# A helical minibinder on a pyruvate:ferredoxin oxidoreductase core domain

The surface this minibinder covers is a patchwork of loops and helices, with aromatic side chains, acidic groups and exposed backbone. It belongs to a bacterial pyruvate:ferredoxin oxidoreductase core domain-containing protein. All structures and effects described here come from computation, not experiment.

Target sequence: MTDMRAWKIANIANDIEPLEVTGDEKADVLVLGWGSTYGSITQAVNRLNENGTKVASAHLTFLNPFPDNTGDVLSNYKKVIIPELNTGQLIKLVRERYLIDAIGINKVNAEPFTAQELYDGIEERINE

Starting binder, 63 residues: DEYEELLAAAKSPEEAKAIRRRYLANEIRYLNKLDAKMPADSEEFRRIARMIDSLMEQLMALQ

In silico complex, binder last:
Amino acid sequence: MTDMRAWKIANIANDIEPLEVTGDEKADVLVLGWGSTYGSITQAVNRLNENGTKVASAHLTFLNPFPDNTGDVLSNYKKVIIPELNTGQLIKLVRERYLIDAIGINKVNAEPFTAQELYDGIEERINE
Amino acid sequence: DEYEELLAAAKSPEEAKAIRRRYLANEIRYLNKLDAKMPADSEEFRRIARMIDSLMEQLMALQ
Repeated sequence: MTDMRAWKIANIANDIEPLEVTGDEKADVLVLGWGSTYGSITQAVNRLNENGTKVASAHLTFLNPFPDNTGDVLSNYKKVIIPELNTGQLIKLVRERYLIDAIGINKVNAEPFTAQELYDGIEERINE
Repeated sequence: DEYEELLAAAKSPEEAKAIRRRYLANEIRYLNKLDAKMPADSEEFRRIARMIDSLMEQLMALQ
């Protein structure tokens, strides 16, 4: 009885949905966002795919813990690009936890990314 | 509403915290879907993005 209650409480706290990947299924590049970057990332990635540049994207809502499949998802890509509206908070966690040399796009001027800024930034990093 | 009823029925601070984290996550996802339909250089997008950032701060504070 008590063990089932404790298990249920732990499941509620740790019941985080798997990380979902969208965009081009054959992409070598994943754009991983978090927080308020979803809208501008979605628009930029859609434009890139429409223009023939194959890109996948995924978005994190929970950062502690990460979804259980995060490591597996990230390991499938040659490049992981992490746009952040800071100097690099998520990228530090990703590099430390998964030992992946992710590439940042950082903006710290209190303005959201525009779709064009991300389009250009992603395209530049894909060609590096 | 259903969220308030779940909170009132919570049997522990841990359960209440999990319910609050789920509520915030759902709100953040909803607002992000709205922003995905707006030009990112619009004032409406900026306003929604600020709301999302505030909710993210609350969610992260609940760890």

The binder meets the target mainly through its second and third helices and the loop between them. Each mutant is made from, and compared with, the best design so far, called the parent. Swaps are always in the binder.

## The third helix and its surroundings

Phe45→Leu with Ile52→Thr is strongly disfavored by the calculation. The Phe45 ring lies against target Gly39, Ser40 and Pro112, whereas leucine finds no lasting contact. Thr52 still touches target Ser36 and adds Gly35. Glycine leaves backbone exposed for a flat ring to cover, so losing the ring is a plausible cause, though the swaps are not tested separately.

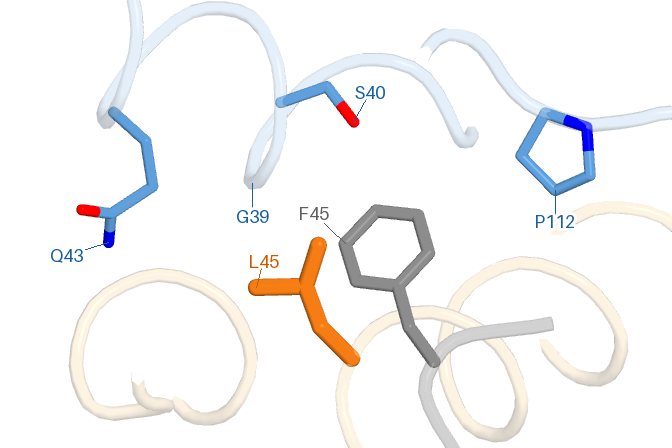
Phe45→Leu, with the old side chain in gray, the new one in orange, and target Gly39, Ser40, Gln43 and Pro112 in blue. Dashes in these pictures mark polar contacts in a single prediction; the description keeps to bonds found in a majority of the models.

Phe45→Glu with Gln63→Arg is expected to reduce affinity greatly. The mutant cannot be placed reliably on the target, so its contacts are unknown. Gln63 only grazes target Asn64 in the parent, which points suspicion toward replacing a well-packed ring with a charge.

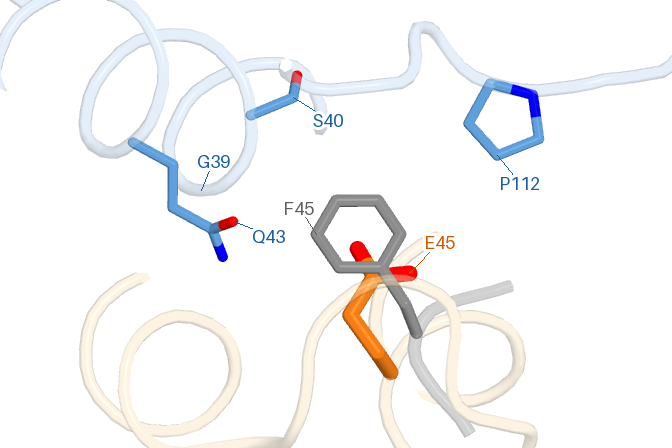
Phe45→Glu beside target Gly39, Ser40 and Pro112.

The calculation strongly disfavors Lys11→Phe with Asp53→Glu. Phe11 gains a contact with target Ile9, and Glu53 keeps the aspartate's hydrogen bond to target Ser36 while also resting against it. These contacts do not explain the setback.

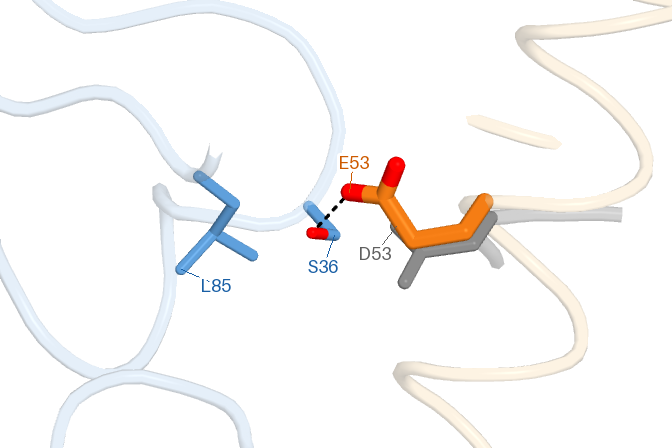
Asp53→Glu with target Ser36 and Leu85.

Met38→Glu with Arg46→Asp is expected to reduce affinity. Position 38 keeps its backbone hydrogen bond to target Gln43. Asp46 still touches target Pro112 but cannot make arginine's salt bridge with target Glu111, and the two acids may repel each other.

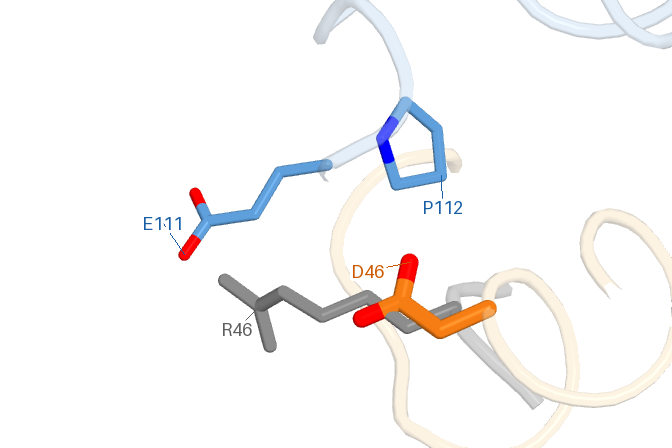
Arg46→Asp beside target Glu111 and Pro112.

## Where the two helices meet the target

Arg21→Asn with Met56→Tyr is disfavored. Arg21 lies on target Phe62 and hydrogen-bonds to the backbone of target Asn64, while the shorter asparagine only brushes the ring. Tyr56 keeps methionine's contacts with target Trp34 and Gly35 and adds a hydrogen bond to the target's Thr61 backbone. Binder Arg22 and Met60, however, lose their aromatic partners, and the losses apparently outweigh the gains.

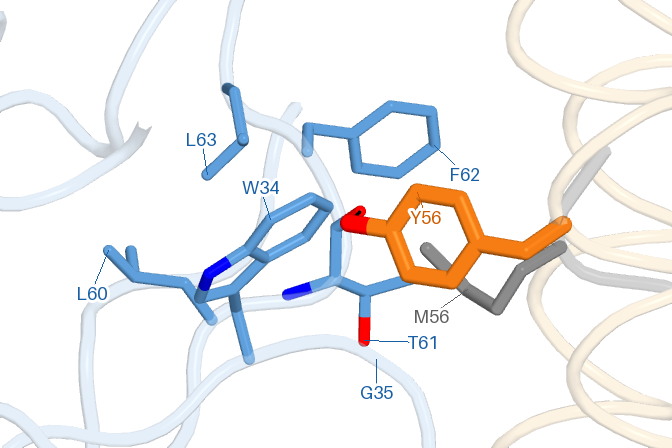
Met56→Tyr among target Trp34, Gly35, Thr61 and Phe62.

For Glu14→Asp with Arg22→Pro, predicted affinity falls. Position 14 has no stable partner in either form. Arg22 hydrogen-bonds to the target's Asp15 backbone, pairs with its Glu17 and leans on its Phe62. Proline trades all this for a contact with target Ile12 and may also distort the helix.

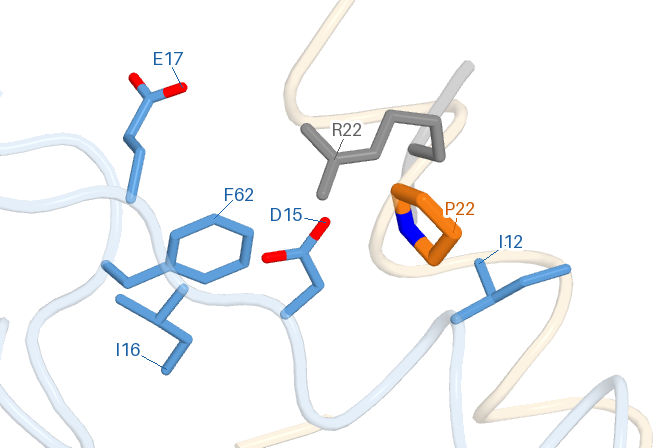
Arg22→Pro with target Ile12, Asp15, Glu17 and Phe62.

Ile52→Val with Met56→Gln is expected to enhance affinity, and this mutant becomes the parent. Valine preserves the contact with target Ser36. Glutamine, similar to methionine in length, stays against target Trp34 and Gly35 and adds a hydrogen bond to the target's Thr61 backbone. Binder Leu6 and Ile19 also reach target Ile12. The new bond may help, but Tyr56 makes one too in a disfavored mutant, so preserving the surrounding contacts probably matters as well.

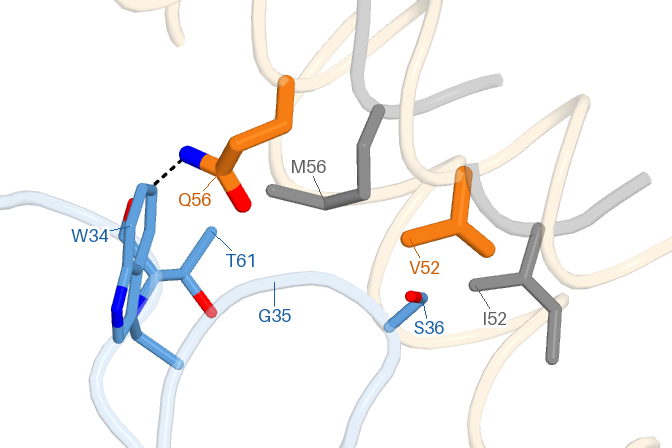
Met56→Gln and Ile52→Val with target Trp34, Gly35, Ser36 and Thr61.

Glu15→Leu with Ala36→Asn is disfavored by the calculation. Position 15 shifts from target Ile9 to Ala10, while Asn36 keeps alanine's contacts with target Tyr38, Thr42 and Gln43. The cost may be indirect: the contacts with target Ile12 disappear, as does binder Asp35's backbone hydrogen bond to target Gln43.

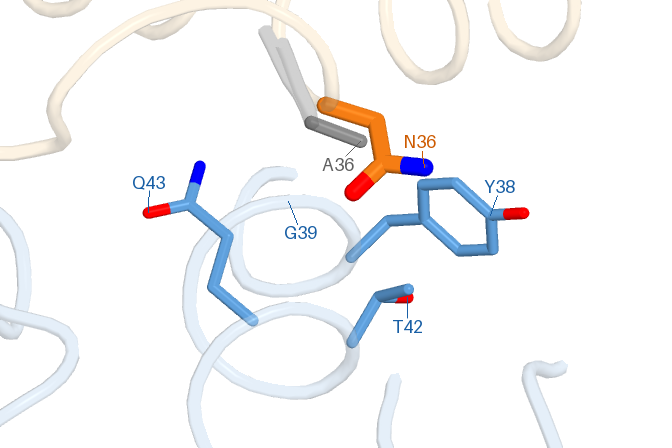
Ala36→Asn beside target Tyr38, Thr42 and Gln43.

Ala18→Arg with Arg46→Lys leaves predicted affinity about the same, so the parent stays. Arg18 loses alanine's contact with target Ala13. Lysine, like the arginine it replaces, pairs with target Glu111 and touches Pro112, suggesting that either positive side chain suits position 46.

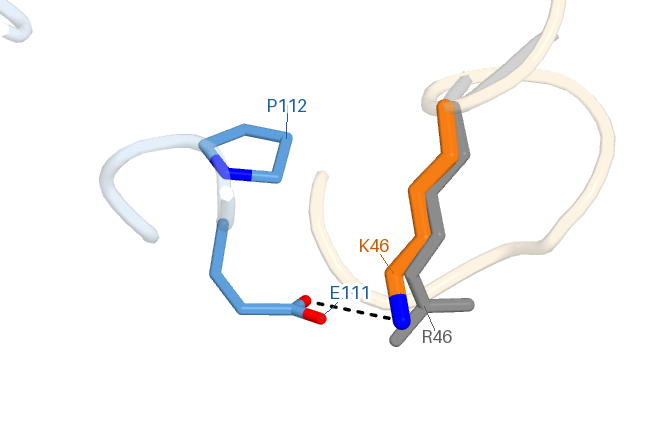
Arg46→Lys beside target Glu111 and Pro112.

Lys11→Arg with Gln56→Glu is expected to reduce affinity. Arg11 merely skims target Thr2 and Ala6. Glu56 still meets target Trp34 but loses Gly35 and the bond to the Thr61 backbone. Glutamine's amide can donate a hydrogen bond to a backbone carbonyl and charged glutamate cannot, a likely reason for the difference.

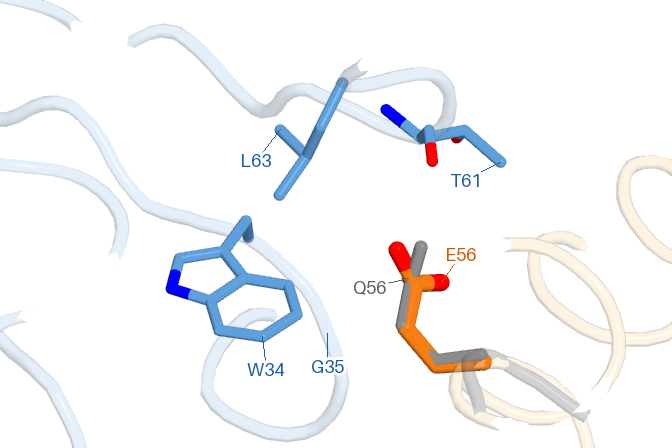
Gln56→Glu with target Trp34, Gly35 and Thr61.

## The connecting loop and the C-terminal end

Met38→Leu with Gln63→Thr makes little difference to the calculation and is not kept. Position 38 bonds to target Gln43 through its backbone, which leucine supplies equally well. Thr63 gives up glutamine's contact with target Asn64 at no evident cost.

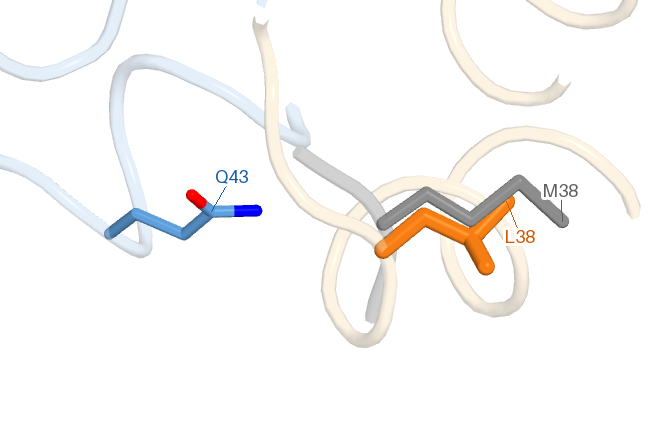
Met38→Leu near target Gln43.

Ala40→Ser with Met60→Leu is favored, and both swaps pass into the parent. Binder Ser40 keeps alanine's contact with target Thr114 and adds a hydrogen bond to the backbone of target Ala115. Leu60 stays on target Trp34 and also reaches Leu63. Either the small hydroxyl or the broader hydrophobic packing could be responsible. The gain comes even though binder Arg46 loses its salt bridge with target Glu111.

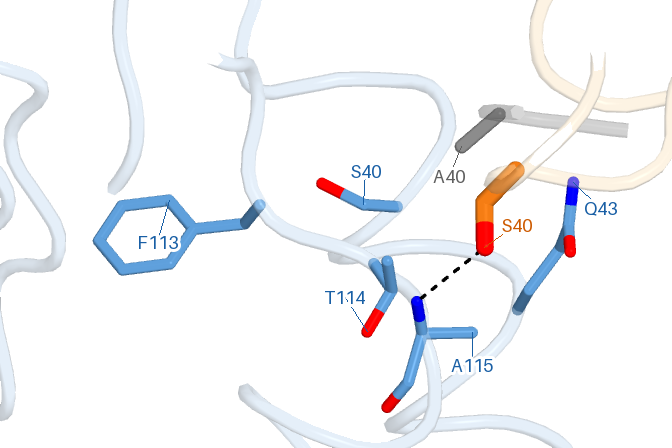
Binder Ala40→Ser with target Gln43, Phe113, Thr114 and Ala115.

## The second helix and neighboring positions

Arg29→Tyr with Asn32→Leu is expected to reduce affinity sharply. Arg29 forms a salt bridge with target Glu17 and both touches and hydrogen-bonds to target Thr61; tyrosine holds none of these contacts. Leu32 remains against target Tyr38 but lacks asparagine's hydrogen bond to the target's Gly35 backbone. Both swaps remove specific polar interactions, and their shares of the loss cannot be separated.

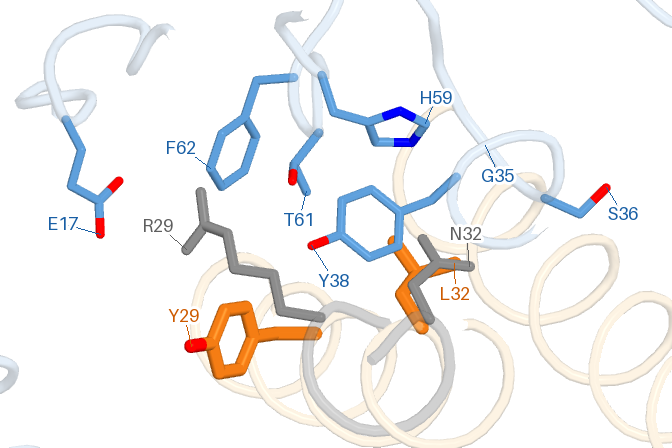
Asn32→Leu and Arg29→Tyr with target Glu17, Gly35, Tyr38 and Thr61.

With Leu24→Tyr and Arg46→Lys, predicted affinity is essentially unchanged, and the parent stands. Neither residue at position 24 engages the target consistently. Lys46 keeps the contact with target Pro112 and restores the salt bridge to Glu111, again suggesting that this bridge is worth little, as is common for ion pairs exposed to water.

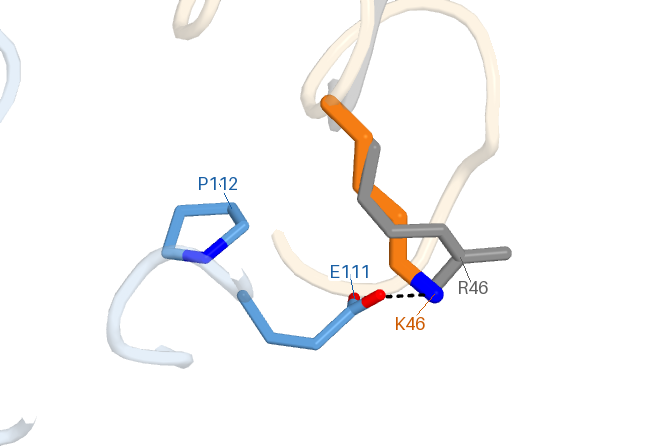
Arg46→Lys with target Glu111 and Pro112.

Ala25→Gly with Ala36→Asp is heavily disfavored. Glycine removes the methyl group resting on target Phe62 and tends to destabilize helices. Asp36 stays beside target Tyr38 and Thr42 but loses the backbone hydrogen bond to Gln43. Farther away, binder Gln56 loses its bond to target Thr61 and binder Leu60 leaves target Leu63, so the whole binder may sit less snugly.

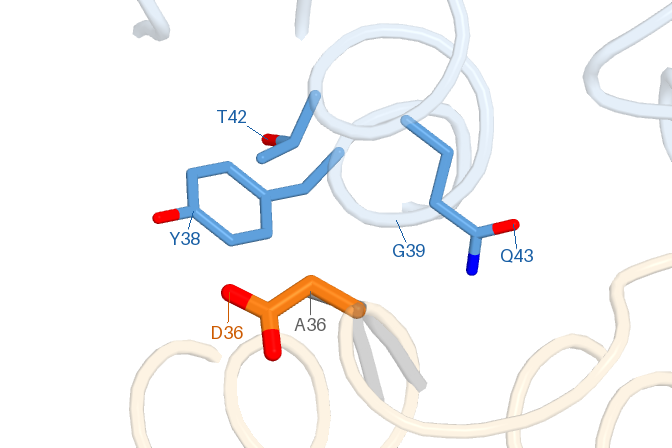
Ala36→Asp beside target Tyr38, Thr42 and Gln43.

Met38→Leu with Gln58→Leu is neutral in the calculation and is not carried forward. The backbone hydrogen bond from position 38 to target Gln43 again survives, and position 58 has no regular partner before or after.

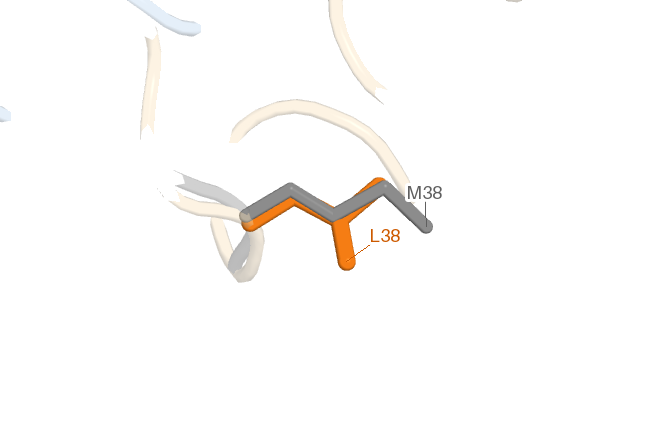
Met38→Leu, with no target residue near enough to be drawn.

Tyr3→Phe with Asp35→Asn is expected to leave affinity much as it is, so the parent is retained. Position 3 makes no persistent contact either way. Position 35 bonds to target Gln43 through its backbone, which probably explains why acid and amide serve alike.

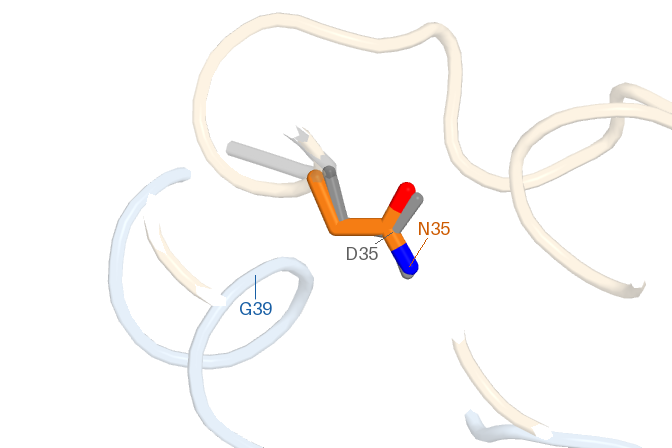
Asp35→Asn near target Gly39.

## The interface as a whole

The best design carries Ala40→Ser, Ile52→Val, Met56→Gln and Met60→Leu. The calculation strongly favors it over the starting binder and models its interface with confidence.

Final sequence: DEYEELLAAAKSPEEAKAIRRRYLANEIRYLNKLDAKMPSDSEEFRRIARMVDSLQEQLLALQ

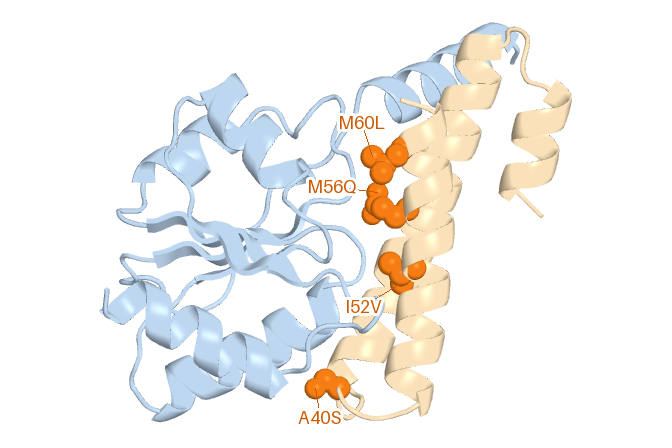
The final complex, with the target in pale blue, the binder in pale orange, and side chains that differ from the start as orange spheres.

Because the swaps come in pairs, the preferences of single positions remain inferences. On the binder's second helix, the predictions favor long, positive arginines at 21, 22 and 29, which together serve target Glu17, Thr61, Phe62 and nearby backbone. They also favor a hydrogen-bonding asparagine at 32 and compact alanines at 25 and 36.

In the connecting loop and third helix, they favor a small hydroxyl at 40, an aromatic ring at 45, a compact hydrophobic residue at 52, the original aspartate at 53, a neutral amide at 56, and leucine at 60 against target Trp34 and Leu63. Binder positions 35 and 38 work through their backbone and tolerate conservative swaps, while 46 accepts arginine or lysine.

The predictions argue against acids at binder positions 36, 45, 46 and 56, against proline at 22 or glycine at 25, and against trading the second helix's polar contacts for hydrophobic bulk. Overall, they favor a binder that adds hydrogen bonds to the target's exposed backbone while keeping its close packing intact.